# Reading a nanobody interface, change by change

The target is a DUF1488 family protein from Methylocystis heyeri, possibly a single domain of it. Its site consists mostly of strands and loops, with hydrophobic side chains, backbone groups available for hydrogen bonding and several charges.

Target sequence: MAGTLGAPGFRAFLVEIGPHAVGVVTQEDDGFRFCAFKNRFRALEDQLFDDPDAARSAALELHCSAGRELSALTSLATG

Starting nanobody: QVQLVESGGGLVQAGGSLRLSCAASGSSFRPYINGWYRQAPGKQRELVAVIIGGTDTIYADSVEGRSTISSDNAKNTVYLQLSSLKPEDTAVYYCNAYVLVPGSPREFWVYWGQGTQVTVSS

Predicted complex (target, then binder):
Amino acid sequence: MAGTLGAPGFRAFLVEIGPHAVGVVTQEDDGFRFCAFKNRFRALEDQLFDDPDAARSAALELHCSAGRELSALTSLATG
Amino acid sequence: QVQLVESGGGLVQAGGSLRLSCAASGSSFRPYINGWYRQAPGKQRELVAVIIGGTDTIYADSVEGRSTISSDNAKNTVYLQLSSLKPEDTAVYYCNAYVLVPGSPREFWVYWGQGTQVTVSS
């Protein structure tokens, strides 16, 4: 029954940063696979994490790093 | 036991519009997150749109500005409206749903439909 994903209940966990859903991790045999909801988190797409908290930590780090990087570039451009 | 059934697919001319429906059946089905994905021949399945809590929407760049995801809780149905259709929108469209696991505030069961074919002719 290839390609049809009828009713098997897979366990998944929402990955949130503050009030914003940024992706979801779905349980597999050997970890939790990340699926990004937003472009800025696609660096994590298909990565396998030990648990949902590890995925959230990686997403948070990426979020904070991207914010700092963009801010720095904008400051250099204007100033 | 939850079954998701997509409908509304078919053949449509480029520039046209289509509304896909994802109807849920089963007792006590209360999804928190609903999504639409698509897979074209020879390509990876990709996100099209997600609606969270019935209000927060997220769209893939490829359909932003010409797609709308919405939900009707009374009918247990989620819709994807596509307009300005292009041949590259040709794909099998799948809906899914994330349902809270009782007693686990951040854990979900994931359910997928079987897909509905959309073919956009030039």
């Amino acid at each position: 029954m290839a390609g049809t994903l009828g009713a098997p209940g897979f366990r998944a966990f929402l990955v949130e940063i503050g009030p914003h859903a940024v992706g979801v991790v779905t349980q597999e045999d050997d970890g939790f696979r990340f699926c990004a909801f937003k472009n800025r988190f696609r660096a994590l797409e298909d990565q396998l994490f030990d648990d949902p908290d590890a995925a959230r930590s990686a997403a948070l780090e990426l979020h904070c790093s991207a914010g700092r990087e963009l801010s720095a570039l904008t400051s250099l451009a204007t100033g | 036991q939850v079954q998701l059934v997509e409908s509304g697919g078919g053949l449509v001319q480029a520039g046209g519009s289509l509304r896909l429906s994802c109807a849920a059946s089963g007792s006590s089905f209360r999804p928190y997150i609903n999504g639409w994905y698509r897979q074209a021949p020879g390509k990876q399945r990709e996100l099209v749109a997600v609606i969270i809590g019935g209000t927060d929407t997220i769209y893939a760049d490829s359909v932003e500005g010409r797609s709308t995801i919405s939900s009707d809780n009374a009918k247990n149905t989620v819709y994807l409206q596509l307009s300005s259709l292009k041949p590259e929108d040709t794909a099998v469209y799948y809906c899914n749903a994330y349902v809270l696991v009782p007693g686990s505030p951040r854990e979900f069961w994931v359910y997928w439909g079987q897909g509905t074919q959309v073919t956009v002719s030039s």

All structures and binding outcomes here are computed predictions, with no affinity measurements behind them. Numbering runs sequentially along each chain rather than following an antibody scheme. Each trial changes the reference, meaning the best design so far, and is compared with it.

## Trial 1: R106Y and E107L

In the binder's CDR3, R106 grazes target A12, F13 and L14, while E107 lies against target F13 and forms a salt bridge with target R11. Do R106Y and E107L help, hurt or make no difference?

Result: They hurt predicted binding. The binder cannot be placed reliably, so there are no trustworthy contacts to explain why. The reference stays.

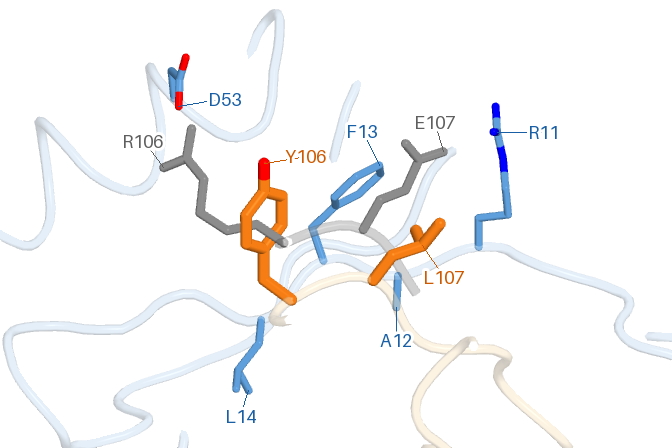
R106Y and E107L near target R11, F13 and L14, with old side chains gray, new ones orange and target residues blue. In every panel, a dashed line is a polar contact in that particular model; the text counts only contacts that most of the models share.

## Trial 2: I52M and I58Y

Both CDR2 isoleucines touch target F37, and I58 also meets target K38. Is the binder weaker or stronger with I52M and I58Y?

Result: Neither, by prediction. The binder repositions, with M52 brushing target A21 and Y58 against target K38. The new arrangement may offset their loss of target F37. Neither change is kept.

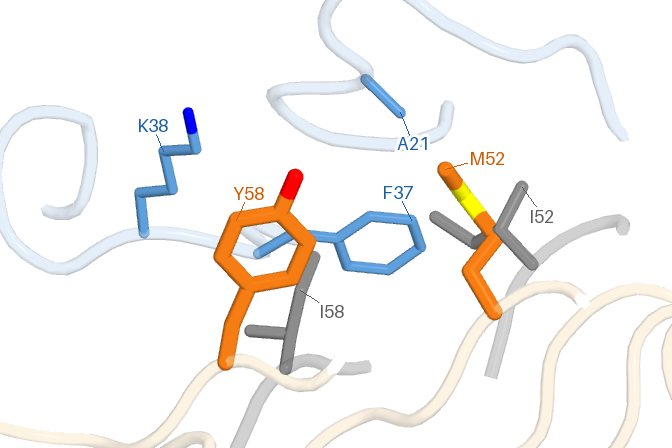
I52M and I58Y with target A21, F37 and K38.

## Trial 3: F108R and V110I

In CDR3, F108 and V110 form backbone hydrogen bonds with target A12 and F10, respectively. F108 also covers target A12 and L14, and V110 touches target F10 and A12. Would F108R and V110I be a step backward?

Result: Yes, predicted binding worsens. The backbone bonds survive and I110 touches target A12 and T26, but R108 loses the ring's packing. Arginine probably suits this hydrophobic patch poorly, though its effect is not isolated.

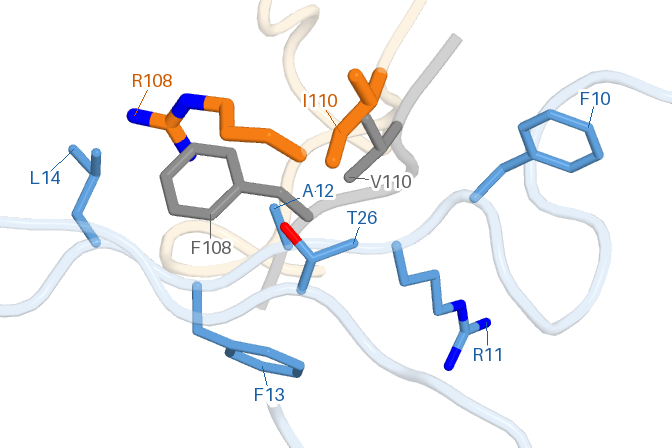
F108R and V110I beside target F10, A12, L14 and T26.

## Trial 4: I33V, V50K and R106T

I33 in CDR1 touches target L14, V50 in CDR2 touches target F37, and R106 in CDR3 skims target A12 through L14. How would you rate I33V, V50K and R106T?

Result: They help predicted binding, and this becomes the reference. The binder settles differently, bringing V33 and Y32 onto target F37. K50 forms a salt bridge with target E45 and a hydrogen bond to the target's A36 backbone, while binder Y37 also bonds to E45. T106 rests on target L14 and pairs with its backbone. These polar links plausibly anchor the new position, but the changes share the credit.

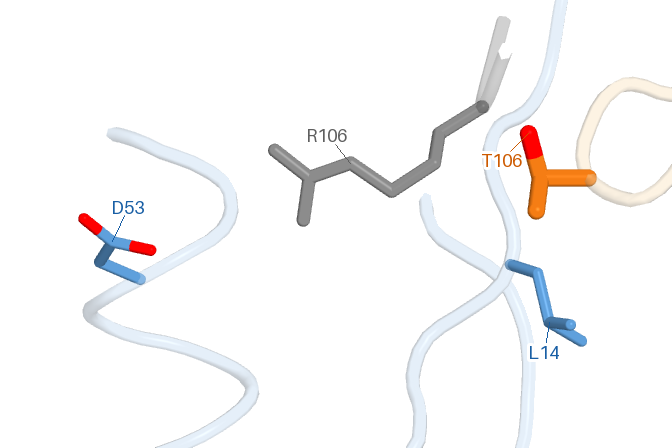
R106T with target L14 and D53.

## Trial 5: Y98L and V110M

In CDR3, Y98 touches target A12, V24 and C35, while V110 rests on target F10 and bonds to its backbone. Do Y98L and V110M weaken or strengthen binding?

Result: They strengthen it in the prediction, and both are carried forward. L98 meets target V24 and F37. M110 keeps the backbone bond and reaches target T26 and C35. Flexible methionine may fill room left by the smaller residue at 98.

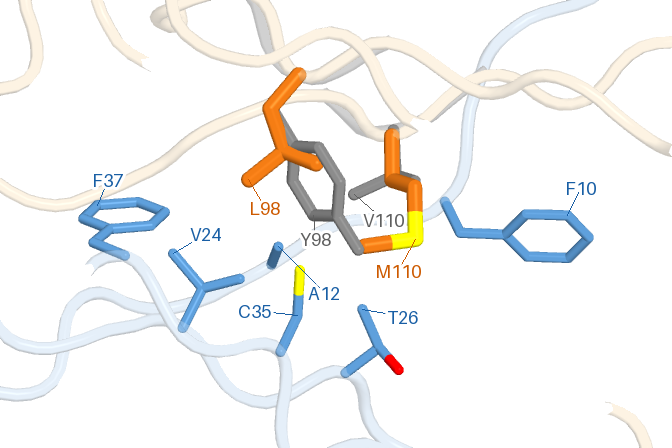
Y98L and V110M among target F10, V24, T26, C35 and F37.

## Trial 6: I52L, T106D and M110E

I52 in CDR2 touches target F37. In CDR3, T106 meets target L14, and M110 meets target T26 and C35. Would I52L, T106D and M110E set the binder back?

Result: Yes, predicted binding worsens greatly. L52 and D106 keep their partners, while E110 hydrogen-bonds to target T26 but loses C35. Placing carboxylates against largely nonpolar surface probably costs more in lost hydration than that bond repays.

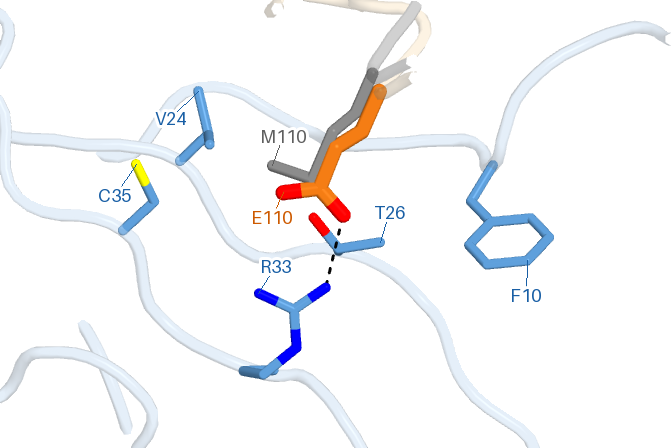
M110E near target F10, T26, R33 and C35.

## Trial 7: L98F and M110A

In CDR3, L98 lies against target V24 and F37, and M110 against target T26 and C35. Are L98F and M110A helpful, harmful or neutral?

Result: Neutral, as modelled. A110 retains only its backbone bond, while F98 covers target A12, V24 and C35. The larger ring may compensate for the shorter side chain. The reference stays.

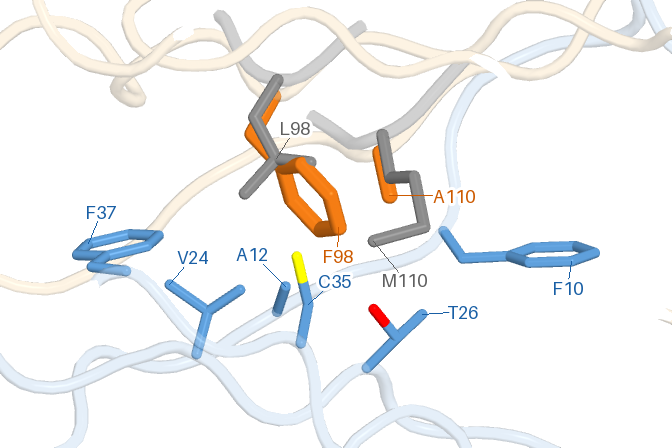
L98F and M110A with target A12, V24, T26, C35 and F37.

## Trial 8: R30T and V33I

In CDR1, R30 has no lasting target contact, and V33 touches target F37. Is binding weaker or stronger with R30T and V33I?

Result: Neither, in the prediction. T30 likewise finds no steady partner, and I33 still meets target F37, so an extra carbon seems tolerated there. Neither change is adopted.

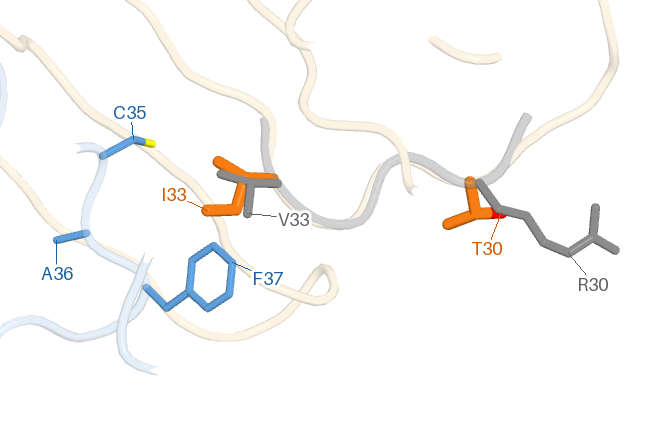
R30T and V33I with target C35, A36 and F37.

## Trial 9: V33I and M110L

V33 in CDR1 contacts target F37, while M110 in CDR3 spans target T26 and C35. Would V33I and M110L be a step backward?

Result: Yes, predicted binding worsens. I33 keeps target F37, but L110 holds target T26 without reaching C35. Since V33I is tolerated in trial 8, leucine's shorter, branched shape is the likelier cause.

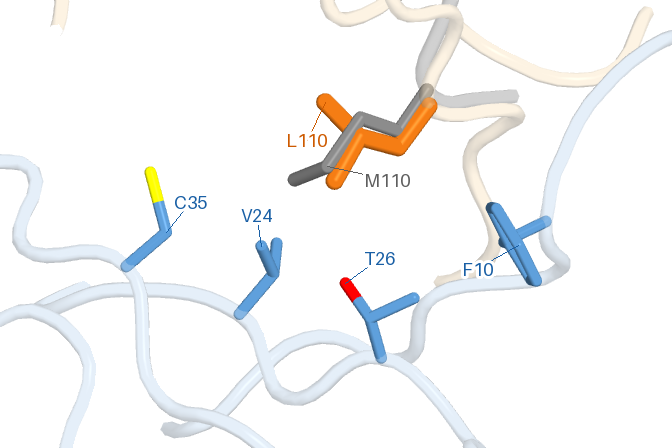
M110L beside target F10, V24, T26 and C35.

## Trial 10: V33L and K50Q

V33 in CDR1 touches target F37, and K50 in CDR2 links to target E45 and the A36 backbone. Do V33L and K50Q help, hurt or leave things level?

Result: They hurt predicted binding badly. Both new residues touch target F37, but lysine's links vanish, as does binder Y37's hydrogen bond to target E45. Binder R45 pairs with E45 instead, apparently without making up for them. Uncharged glutamine cannot form lysine's salt bridge, although L33 may also contribute.

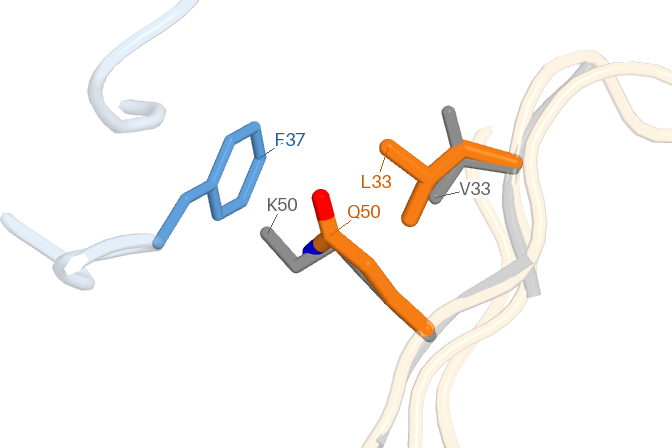
V33L and K50Q near target F37, with the old binder laid onto the new pose.

## Trial 11: I52M and T106Y

I52 in CDR2 rests on target F37, and T106 in CDR3 on target L14. Do I52M and T106Y make a weaker or stronger binder?

Result: A weaker one is predicted. M52 keeps target F37, while Y106 bonds to the target's L14 backbone but no longer nestles against the residue. The ring may fit less well than compact threonine, though M52 could share the blame.

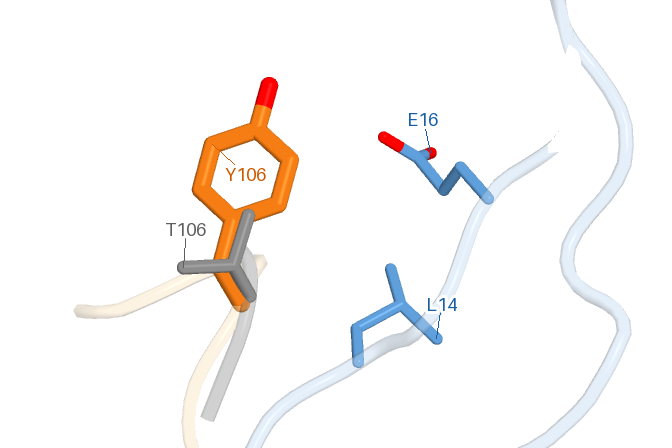
T106Y with target L14 and E16.

## Trial 12: Y59F and E107S

Y59 in CDR2 hydrogen-bonds through its backbone to target R42. E107 in CDR3 touches target R11 and F13, forming a salt bridge with R11. Would Y59F and E107S lose ground?

Result: No, predicted binding stands still. F59 keeps the backbone bond, which needs no hydroxyl. S107 touches the same partners and hydrogen-bonds to target R11, suggesting the charge is dispensable. The reference stays.

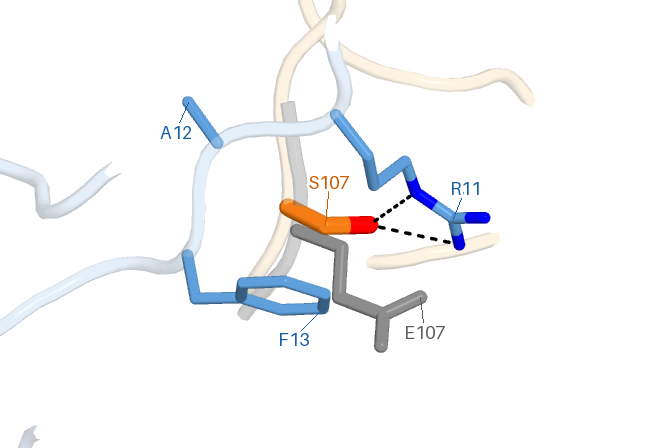
E107S beside target R11, A12 and F13.

## Trial 13: K50R, L98W and Y111I

K50 in CDR2 bonds to target A36 and E45. In CDR3, L98 touches target V24 and F37, and Y111 touches target G9. How would you rate K50R, L98W and Y111I?

Result: They hurt predicted binding severely. R50 keeps the A36 bond and lies against target C35 and F37, but both it and binder Y37 lose target E45. W98 trades target F37 for A12, and I111 moves to target P8. Positive charge alone seems insufficient at 50, though the other changes cloud that reading.

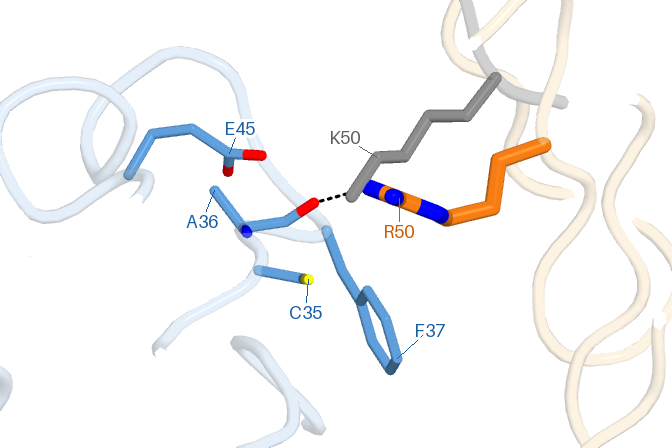
K50R with target C35, A36, F37 and E45.

## Trial 14: K50G, I58T and Y111L

In CDR2, K50 links to target A36 and E45, while I58 touches target K38, N39 and R42. Y111 in CDR3 meets target G9. Is binding weaker or stronger with K50G, I58T and Y111L?

Result: Much weaker, as computed. The binder shifts, G50 has no steady partner, T58 bonds to the target's F37 backbone, and L111 only skims target G9. Binder Y37 again loses its bond to target E45, so removing lysine is a plausible contributor.

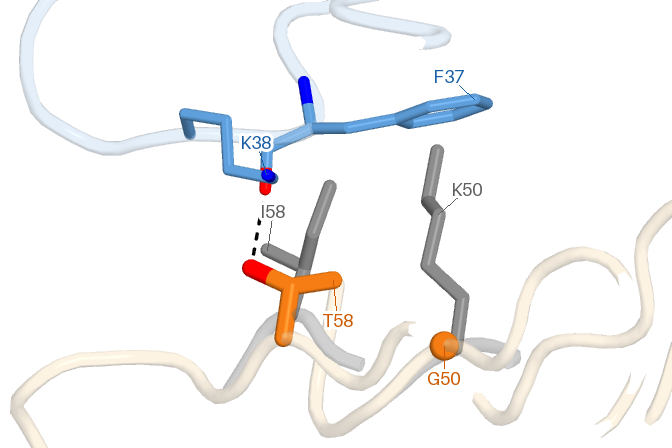
K50G and I58T near target F37 and K38, with the old binder laid onto the new pose.

## Trial 15: T106I and M110K

In CDR3, T106 rests on target L14, and M110 on target T26 and C35. Would T106I and M110K be a step backward?

Result: Yes, predicted binding declines. I106 preserves threonine's contacts, while K110 hydrogen-bonds to target T26 and loses C35, as glutamate does. This partly nonpolar spot may disfavor either charge, although T106I could matter too.

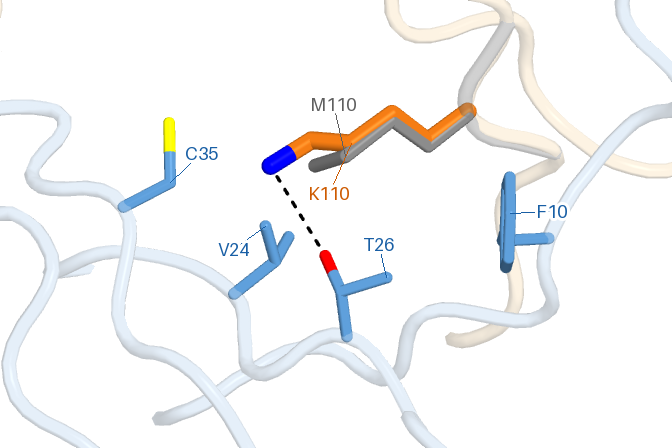
M110K among target F10, V24, T26 and C35.

## Trial 16: L100R and Y111H

In CDR3, L100 has no consistent target partner, and Y111 lies against target G9. Do L100R and Y111H help, hurt or make no difference?

Result: They help predicted binding, and this becomes the reference. H111 touches target P8 and hydrogen-bonds to its backbone, perhaps because its smaller polar ring suits that loop. R100 makes no steady contact, but an indirect contribution remains possible.

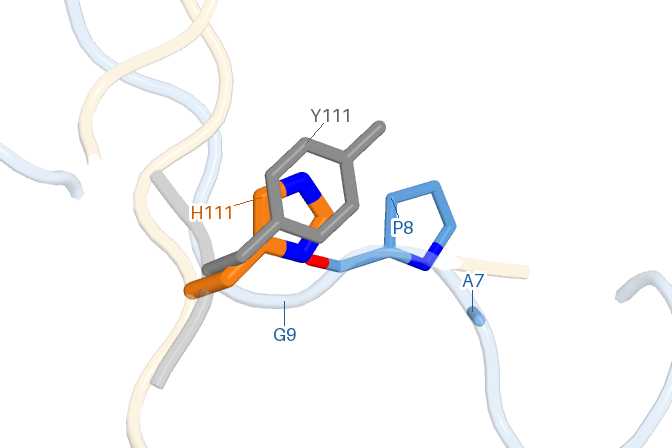
Y111H beside target A7, P8 and G9.

## Trial 17: V33I and M110V

V33 in CDR1 touches target F37, and M110 in CDR3 reaches target T26 and C35. Is the binder weaker or stronger with V33I and M110V?

Result: Far weaker, by prediction. I33 keeps its partner, but V110 retreats to target F10, and binder L98 loses target F37. Valine probably leaves a gap, with no large ring at 98 to compensate.

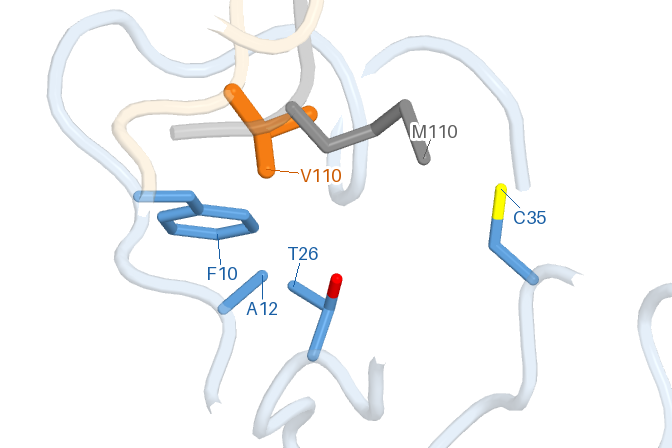
M110V with target F10, A12, T26 and C35.

## The overall best design

The design from trial 16 is the best, with a confidently modelled interface and far better predicted binding than the start. It carries I33V, V50K, Y98L, L100R, R106T, V110M and Y111H.

Final nanobody: QVQLVESGGGLVQAGGSLRLSCAASGSSFRPYVNGWYRQAPGKQRELVAKIIGGTDTIYADSVEGRSTISSDNAKNTVYLQLSSLKPEDTAVYYCNALVRVPGSPTEFWMHWGQGTQVTVSS

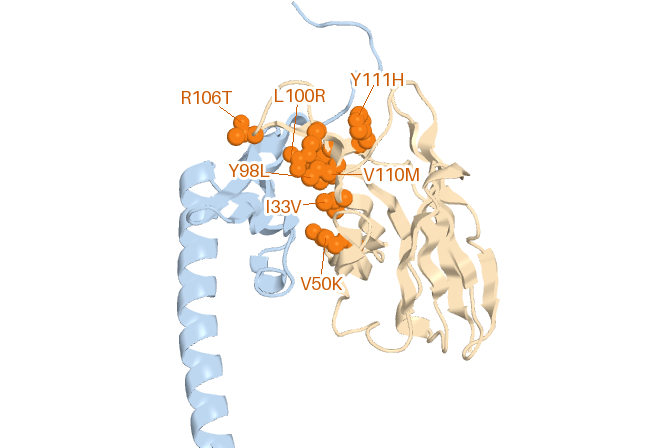
The final complex, with the target pale blue, the binder pale orange and side chains that differ from the start as orange spheres.

## What this target wants

The predictions favor a CDR3 whose backbone at 106, 108 and 110 pairs with target L14, A12 and F10. Its preferred side chains are compact T106, aromatic F108 over target L14 and V24, and long, uncharged M110 reaching target T26 and C35. Binder positions 98 and 110 appear coupled, since leucine with methionine and phenylalanine with alanine fare alike. A polar residue at 107 can serve target R11, and H111 appears to suit the target's P8 backbone.

Across the site, the predictions favor hydrophobic binder residues at 32, 33, 52 and 98 around target F37, with binder K50 and Y37 engaging target E45. They argue against replacing K50, putting tyrosine at 106 or arginine at 108, and placing a charged or branched side chain at 110. Because every trial combines changes, these preferences remain inferences.